# A nanobody against a surface-adhesin protein E-like domain

## The starting design

The starting design is a 113-residue nanobody (VHH) modelled against a surface-adhesin protein E-like domain-containing protein from Comamonadaceae.

Target sequence: MSPLRNALLAALLMAAQAHAQTDEEWLTIHGFPEDKAGDVVQINPTQIPWQNQFTMEVRVSRSTPRSSYRKHPYRSFKGVAVIDCSTQKGWYLSLNYYGEPAWQGPVTGREEYKENEAPVTFTGMPGEPARKLITASCKKR

Starting nanobody: EVQLVESGGGVVQPGGSLRLSCVASRINFEDRDWAWYRQTPGNQRDWLATILSFGITFYADSVKGRFTVSRDNAKNTVYLQMNSLRPEDTALYYCRDETRGYWGQGTLVTVSS

This is the structural model for those sequences.
């Protein structure tokens, strides 16, 4: 009884840890996620239908402080983008902003945007990660 | 075509001061975040200071209290006032349009006796 109980308890702890890791699946499309001094772009690759288009979760950590579209300072943000494959463009619906890199600390601002108000461009990052994201996301359409 | 031109670099003794300027053309200057970086041979560019479009400033720990970033929207110019200069401040200094990712060509600062 005791050896079987110990093995079962260890298996439950391992399953809980694996479950927590798989619930936060972020695909890195730019940068190195452990480098808090660099630019990082990550997406949740799950596409969710939205008004004849789709949305996906996006998060960005910037190497330096920047202004949000509505003039809040930030170092990182995460939220939801719309991808429109007919125009090959994306824009944000809503973003939560952080004063710290790597989405750490409290949300310091929340912004919601109208269509095309806040384009997905990842400006200042080499290698055109926004174009690569949109092209790859739209190949199955 | 966007052009960013840094100036004001030169040779200065330790403890001295310099003021760098970065003049931007063909750009909507006042809606941008502006930053200064520096680079020594064999190293990556180091971020020094940022001034946001609405005037808030941020500094790297290595220059906080010695360097001041400012902007003059009427002249499309970003400044870096460098005080209490040290030999380790010797570098090529760049301005950057942080909003769009454009770089200047740099101005050399040499701190030596």
């Amino acid at each position: 009884m005791s050896p079987l109980r110990n093995a079962l308890l260890a298996a439950l702890l391992m399953a809980a840890q694996a479950h927590a890791q798989t619930d936060e699946e972020w695909l890195t499309i730019h940068g190195f996620p452990e480098d808090k001094a660099g630019d990082v772009v990550q997406i949740n690759p799950t596409q969710i239908p939205w008004q004849n288009q789709f949305t996906m979760e996006v998060r960005v950590s910037r190497s330096t402080p920047r202004s949000s579209y509505r003039k809040h300072p930030y170092r990182s943000f995460k939220g939801v983008a719309v991808i429109d494959c007919s125009t090959q463009k994306g824009w944000y619906l809503s973003l939560n902003y952080y004063g710290e890199p790597a989405w750490q600390g409290p949300v310091t601002g929340r912004e919601e945007y109208k269509e095309n108000e806040a384009p997905v461009t990842f400006t200042g990052m080499p290698g055109e990660p926004a174009r690569k994201l949109i092209t790859a996301s739209c190949k199955k359409r | 075509e966007v052009q960013l031109v840094e100036s004001g670099g030169g040779v200065v003794q330790p403890g001295g001061s310099l003021r760098l300027s970065c003049v931007a053309s063909r750009i909507n200057f006042e809606d941008r975040d502006w930053a200064w970086y520096r680079q020594t041979p064999g190293n990556q560019r180091d971020w020094l200071a940022t001034i946001l479009s609405f005037g808030i400033t941020f500094y790297a720990d290595s220059v906080k209290g010695r360097f001041t970033v400012s902007r003059d929207n009427a002249k499309n110019t970003v400044y870096l006032q460098m005080n209490s200069l040290r030999p380790e401040d010797t570098a090529l200094y760049y301005c950057r349009d942080e909003t769009r990712g454009y770089w200047g060509q740099g101005t050399l600062v040499t701190v030596s006796s």

Numbering is sequential along each chain and follows no antibody scheme. Residues belong to the nanobody unless marked as the target's. Every structure, gain, loss and neutral result here is a computational estimate, not a measurement.

In CDR1, Asp33 rests against target Arg66 and Ser67 and hydrogen-bonds to that serine's backbone and side chain. Leu52, Phe54 and Phe58 of CDR2 gather around target Pro73, while framework Trp47 covers target Thr64 and Pro65. In CDR3, Arg96, Glu98 and Thr99 supply hydrogen bonds to a patch formed by target Thr64, Arg66, Thr123 and Gly124.

## Around target Lys71

The first mutant combines Phe54 to Leu with Arg100 to Lys. Phe54 lies across target Ser67, Lys71, His72 and Pro73, and Arg100 grazes target Thr123 and Gly124. The pair is computed to be favorable and becomes the baseline. Leu54 touches only target Lys71, and Lys100 stays peripheral. However, the Asp31 backbone now hydrogen-bonds to target Lys71, Ile56 meets target Pro73, and Glu98 settles against target Arg66. The smaller leucine may let its neighbors seat better, though neither swap is tested alone.

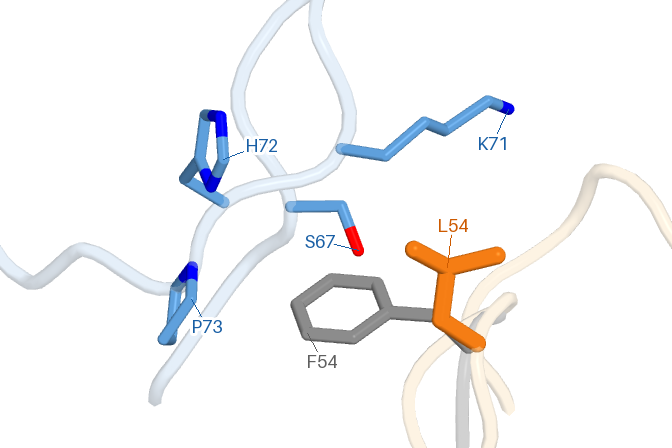
Phe54 to Leu, with the old side chain gray, the new one orange, and target Ser67, Lys71, His72 and Pro73 blue. Only one of the repeated predictions is pictured each time, with dashes for its possible hydrogen bonds; the description keeps to bonds found in a majority of the models.

Next come Asp31 to Arg and Leu52 to Val. Asp31 bonds to target Lys71 through its backbone, and Leu52 spans target Arg66 and Pro73. The calculation strongly disfavors this mutant and finds no reliable pose for it. Arginine may be repelled by the target lysine, or valine may be too short to fill the leucine's space.

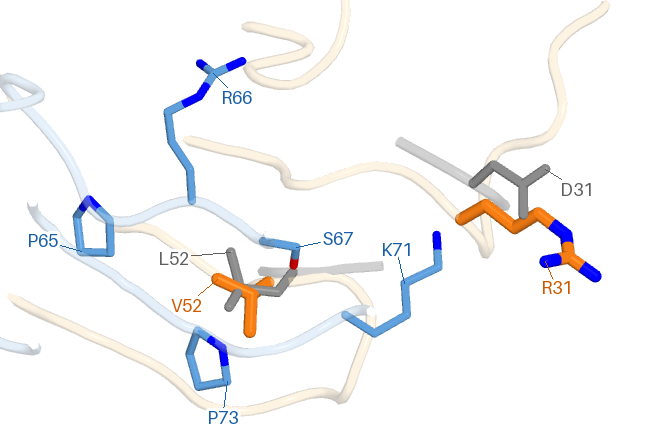
Leu52 to Val and Asp31 to Arg, with target Pro65, Arg66, Ser67, Lys71 and Pro73.

Leu54 to Trp is paired with Gly101 to Tyr. Leu54 leans on target Lys71, while Gly101 just reaches target Gly124. By the model, the mutant is far less likely to bind. Its placement is uncertain, so crowding by either large ring is only a plausible explanation.

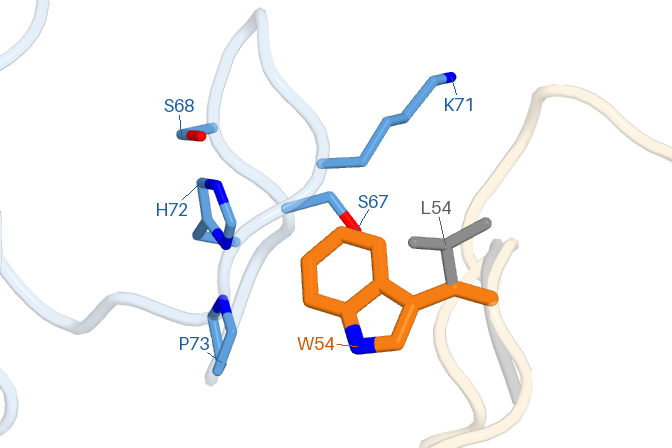
Leu54 to Trp, overlaid on the baseline pose, with target Ser67, Ser68, Lys71, His72 and Pro73.

The same positions, beside target Lys71 and Gly124, then take Leu54 to Tyr and Gly101 to Asp. This is computed to be highly unfavorable. Each new residue packs against its respective neighbor, but Asp33 loses its packing with target Ser67, as does Glu98 with target Arg66. One or both swaps may shift the nanobody enough to loosen the center of the interface.

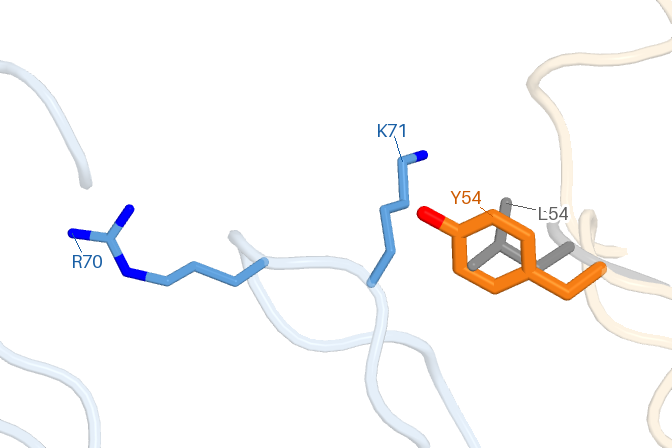
Leu54 to Tyr beside target Arg70 and Lys71.

Ser53 to Gln changes a single CDR2 residue that only brushes target Ser67 and Lys71. The calculation favors it, and it joins the baseline. Gln53 packs against target Ser67 and hydrogen-bonds to it through its own backbone. Asp31 trades its backbone bond to target Lys71 for a salt bridge, and Asp33 gains packing against target Arg66. The gain belongs to this swap, probably because the longer polar side chain fills a gap and helps position the nearby aspartates.

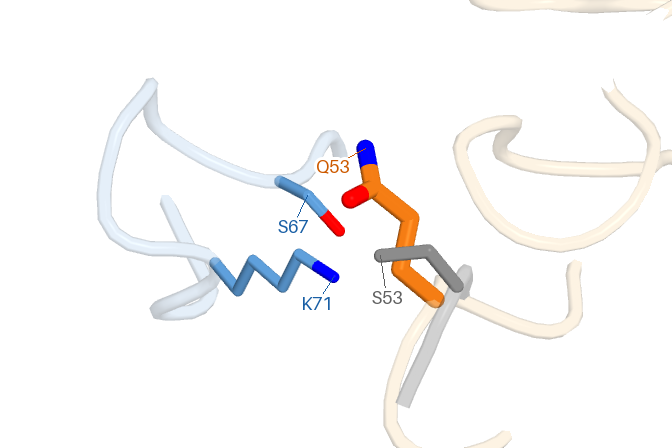
Ser53 to Gln beside target Ser67 and Lys71.

## Target Pro73, Thr123 and Ser67

Ile56 to Trp comes with Lys100 to Tyr. Ile56 contacts target Pro73, and Lys100 skims target Thr123 and Gly124. The model rates this mutant more likely to bind, and both swaps are carried forward. Trp56 keeps the proline contact, and Tyr100 now rests on target Thr123. Aromatic rings offer broad surfaces that suit proline and threonine, which may explain the gain, but each swap's share is unknown.

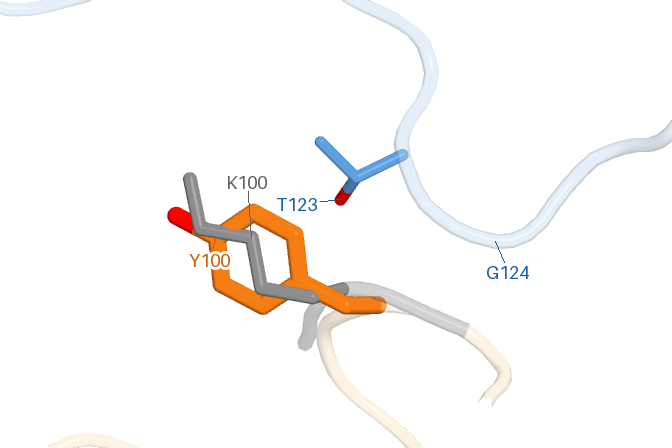
Lys100 to Tyr beside target Thr123 and Gly124.

Another mutant carries Asp33 to Ser and Thr99 to Ser. Asp33 holds target Arg66 and Ser67, and the Thr99 backbone bonds to target Thr123. The pair is heavily disfavored by the calculation. Both serines make only glancing contact, and the old residues' hydrogen bonds are gone. Gln53 exchanges its packing and backbone bond with target Ser67 for a side-chain bond, and Glu98 stops packing against target Arg66. The polar network appears to loosen as a whole.

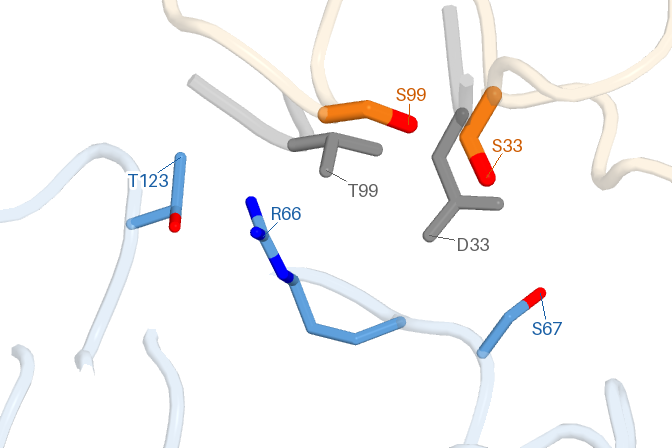
Asp33 to Ser and Thr99 to Ser, with target Arg66, Ser67 and Thr123.

Asp33 to His replaces the same partner of target Ser67, this time alongside Thr50 to His, at a residue that lightly touches target Thr64 and Pro65. The result is computed to be very unfavorable, with no dependable pose. The rings may be too bulky here, and histidine also removes a negative charge near target Arg66.

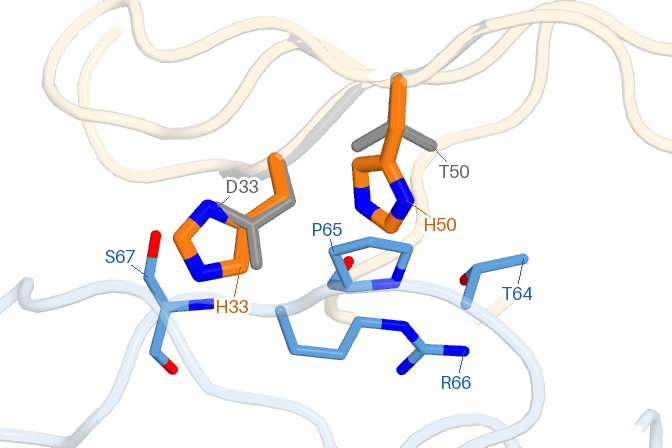
Asp33 to His and Thr50 to His, overlaid on the baseline pose, with target Thr64, Pro65, Arg66 and Ser67.

Tyr100 to Phe removes the hydroxyl from the ring lying on target Thr123. The swap is computed to be about neutral, and the baseline keeps tyrosine. Phenylalanine makes the same contact, suggesting that the hydroxyl adds little.

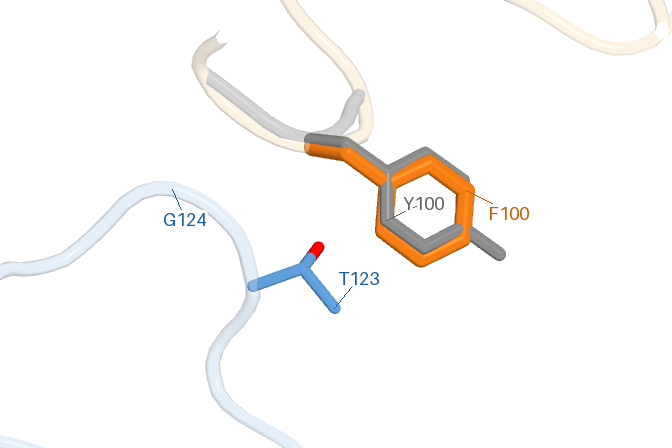
Tyr100 to Phe beside target Thr123 and Gly124.

Trp56 to Tyr puts a smaller ring in the position that covers target Pro73. By the model, binding is about as likely as before, so tryptophan stays. Tyrosine also packs against the proline, and either aromatic face seems sufficient.

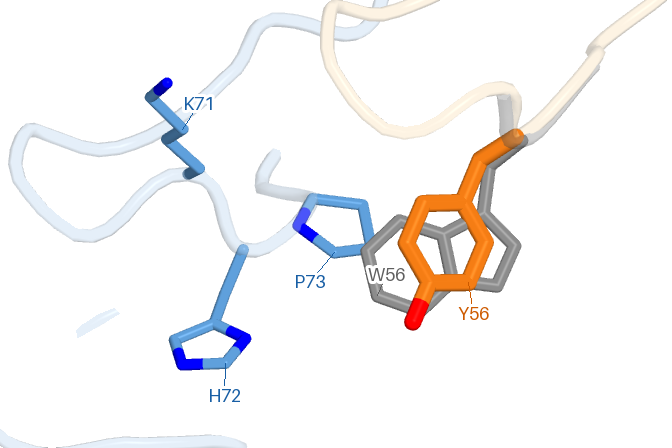
Trp56 to Tyr beside target Lys71, His72 and Pro73.

Leu52 to Trp is combined with Tyr100 to Gln. The leucine sits against target Arg66 and Pro73, and the tyrosine against target Thr123. The calculation sharply disfavors the pair and cannot place the nanobody with confidence. Tryptophan may overfill the leucine's space, although losing the ring at position 100 could also contribute.

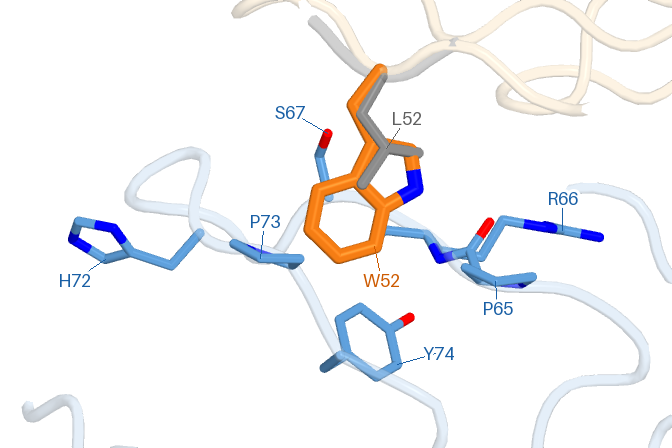
Leu52 to Trp, overlaid on the baseline pose, with target Pro65, Arg66, Ser67, His72, Pro73 and Tyr74.

Thr99 to Arg and Tyr100 to Lys alter adjacent partners of target Thr123, the first bonded through its backbone and the second packed through its ring. This mutant is less likely to bind, by the model. Arg99 preserves the backbone bond, but Lys100 finds no stable contact. Lost ring packing is a likely cost, and extra positive charge near target Arg66 may be another.

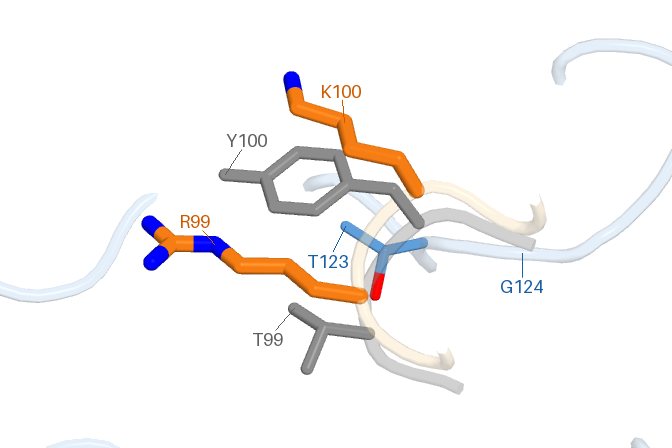
Thr99 to Arg and Tyr100 to Lys, with target Thr123 and Gly124.

## Along target Thr64 to Ser67

Asp33 to Glu lengthens the acid that meets target Arg66 and Ser67, while Leu54 to Met changes the side chain on target Lys71. Together they are computed to be strongly unfavorable. Both new residues keep their predecessors' contacts, so those do not explain the result. Nearby, Gln53 moves from target Ser67 to target Lys71, and Asp31 loses its salt bridge. Even conservative swaps may therefore upset the spacing of their neighbors.

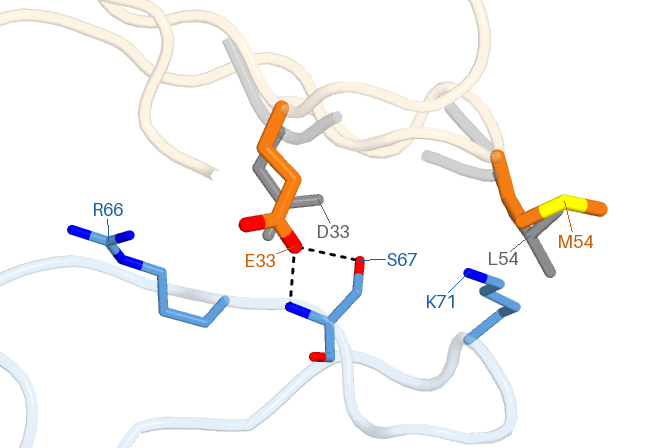
Asp33 to Glu and Leu54 to Met, with target Arg66, Ser67 and Lys71.

Glu98 to Gly accompanies Tyr100 to Lys. Glu98 hydrogen-bonds to target Thr64 and meets target Arg66 through packing and a backbone bond, while Tyr100 covers target Thr123. The model finds this mutant much less likely to bind. Gly98 retains only the backbone bond, and Lys100 hardly reaches the target. Arg96 is no longer close to the like charge of target Arg66, but any relief is insufficient. The other mutant with Tyr100 to Lys suffers less, which points to the missing glutamate side chain without isolating it.

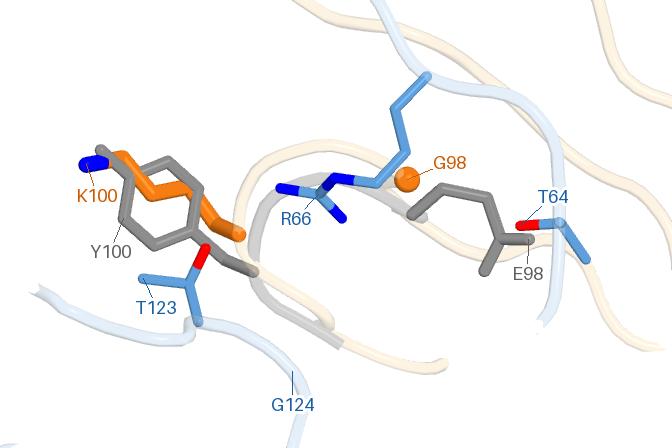
Glu98 to Gly and Tyr100 to Lys, with target Thr64, Arg66, Thr123 and Gly124.

Phe58 to Met is tried with Thr99 to Ser. Phe58 bridges target Pro65 and Pro73, and Thr99 makes its backbone bond to target Thr123. The pair is disfavored by a wide margin in the calculation. Ser99 keeps the bond, but Met58 reaches only target Pro65. The broken bridge is a plausible cause, though both mutants containing Ser99 fare badly and threonine's branched shape may also matter.

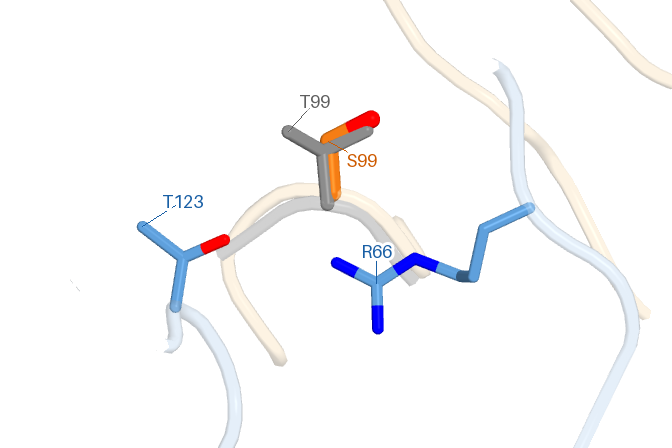
Thr99 to Ser beside target Arg66 and Thr123.

Asp33 to Phe and Phe58 to His replace the acid bonded to target Ser67 and the ring between the target prolines. The combination is computed to be highly unfavorable, and no trustworthy pose emerges. A phenylalanine side chain cannot make aspartate's hydrogen bonds, and the smaller, more polar histidine may cover the prolines poorly.

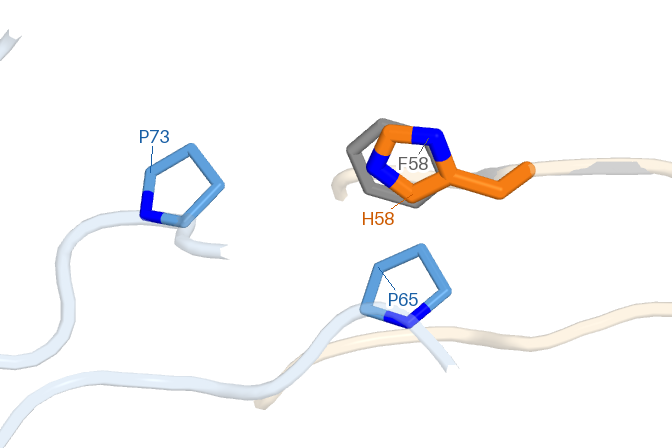
Phe58 to His, overlaid on the baseline pose, with target Pro65 and Pro73.

## The whole interface

The best design overall carries Ser53 to Gln, Phe54 to Leu, Ile56 to Trp and Arg100 to Tyr, the last by way of lysine. By the model, it is far more likely to bind than the start, and its interface is predicted with confidence.

Final nanobody: EVQLVESGGGVVQPGGSLRLSCVASRINFEDRDWAWYRQTPGNQRDWLATILQLGWTFYADSVKGRFTVSRDNAKNTVYLQMNSLRPEDTALYYCRDETYGYWGQGTLVTVSS

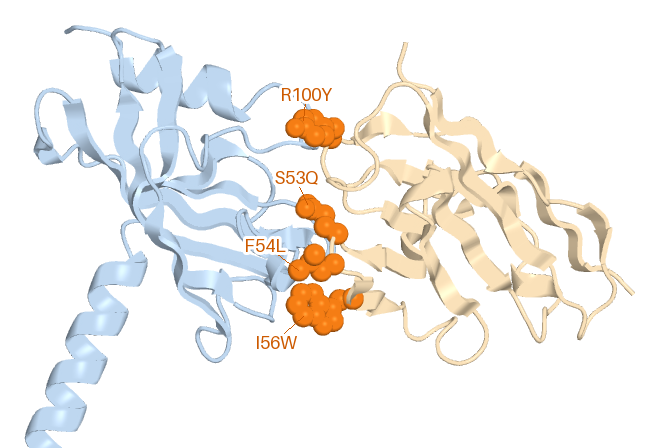
The final complex, with the target pale blue, the nanobody pale orange, and side chains that differ from the start as orange spheres.

The predictions favor acidic and polar residues facing the target's basic and hydroxyl-bearing ones: Asp33 and Gln53 at target Ser67, Asp31 at target Lys71, and Glu98 at target Thr64 and Arg66. Around these they favor hydrophobic cover for target Pro65 and Pro73, supplied by Trp47, Leu52, Phe58 and either tryptophan or tyrosine at position 56. Target Lys71 also has Leu54 against it, and target Thr123 is best served by Thr99 with tyrosine or phenylalanine at position 100.

The calculations argue against replacing Asp33, even with glutamate, and against resizing Leu52, placing large rings at position 54, or stripping Glu98 of its side chain or Phe58 of its phenyl ring. Positive charge at positions 31, 99 or 100 and larger residues in place of Gly101 also look risky. These cautions all come from paired swaps, so each is tentative for any single position. The clearest predicted gain from one swap comes from extending a lightly engaged residue, Ser53, while leaving the acidic residues around it in place.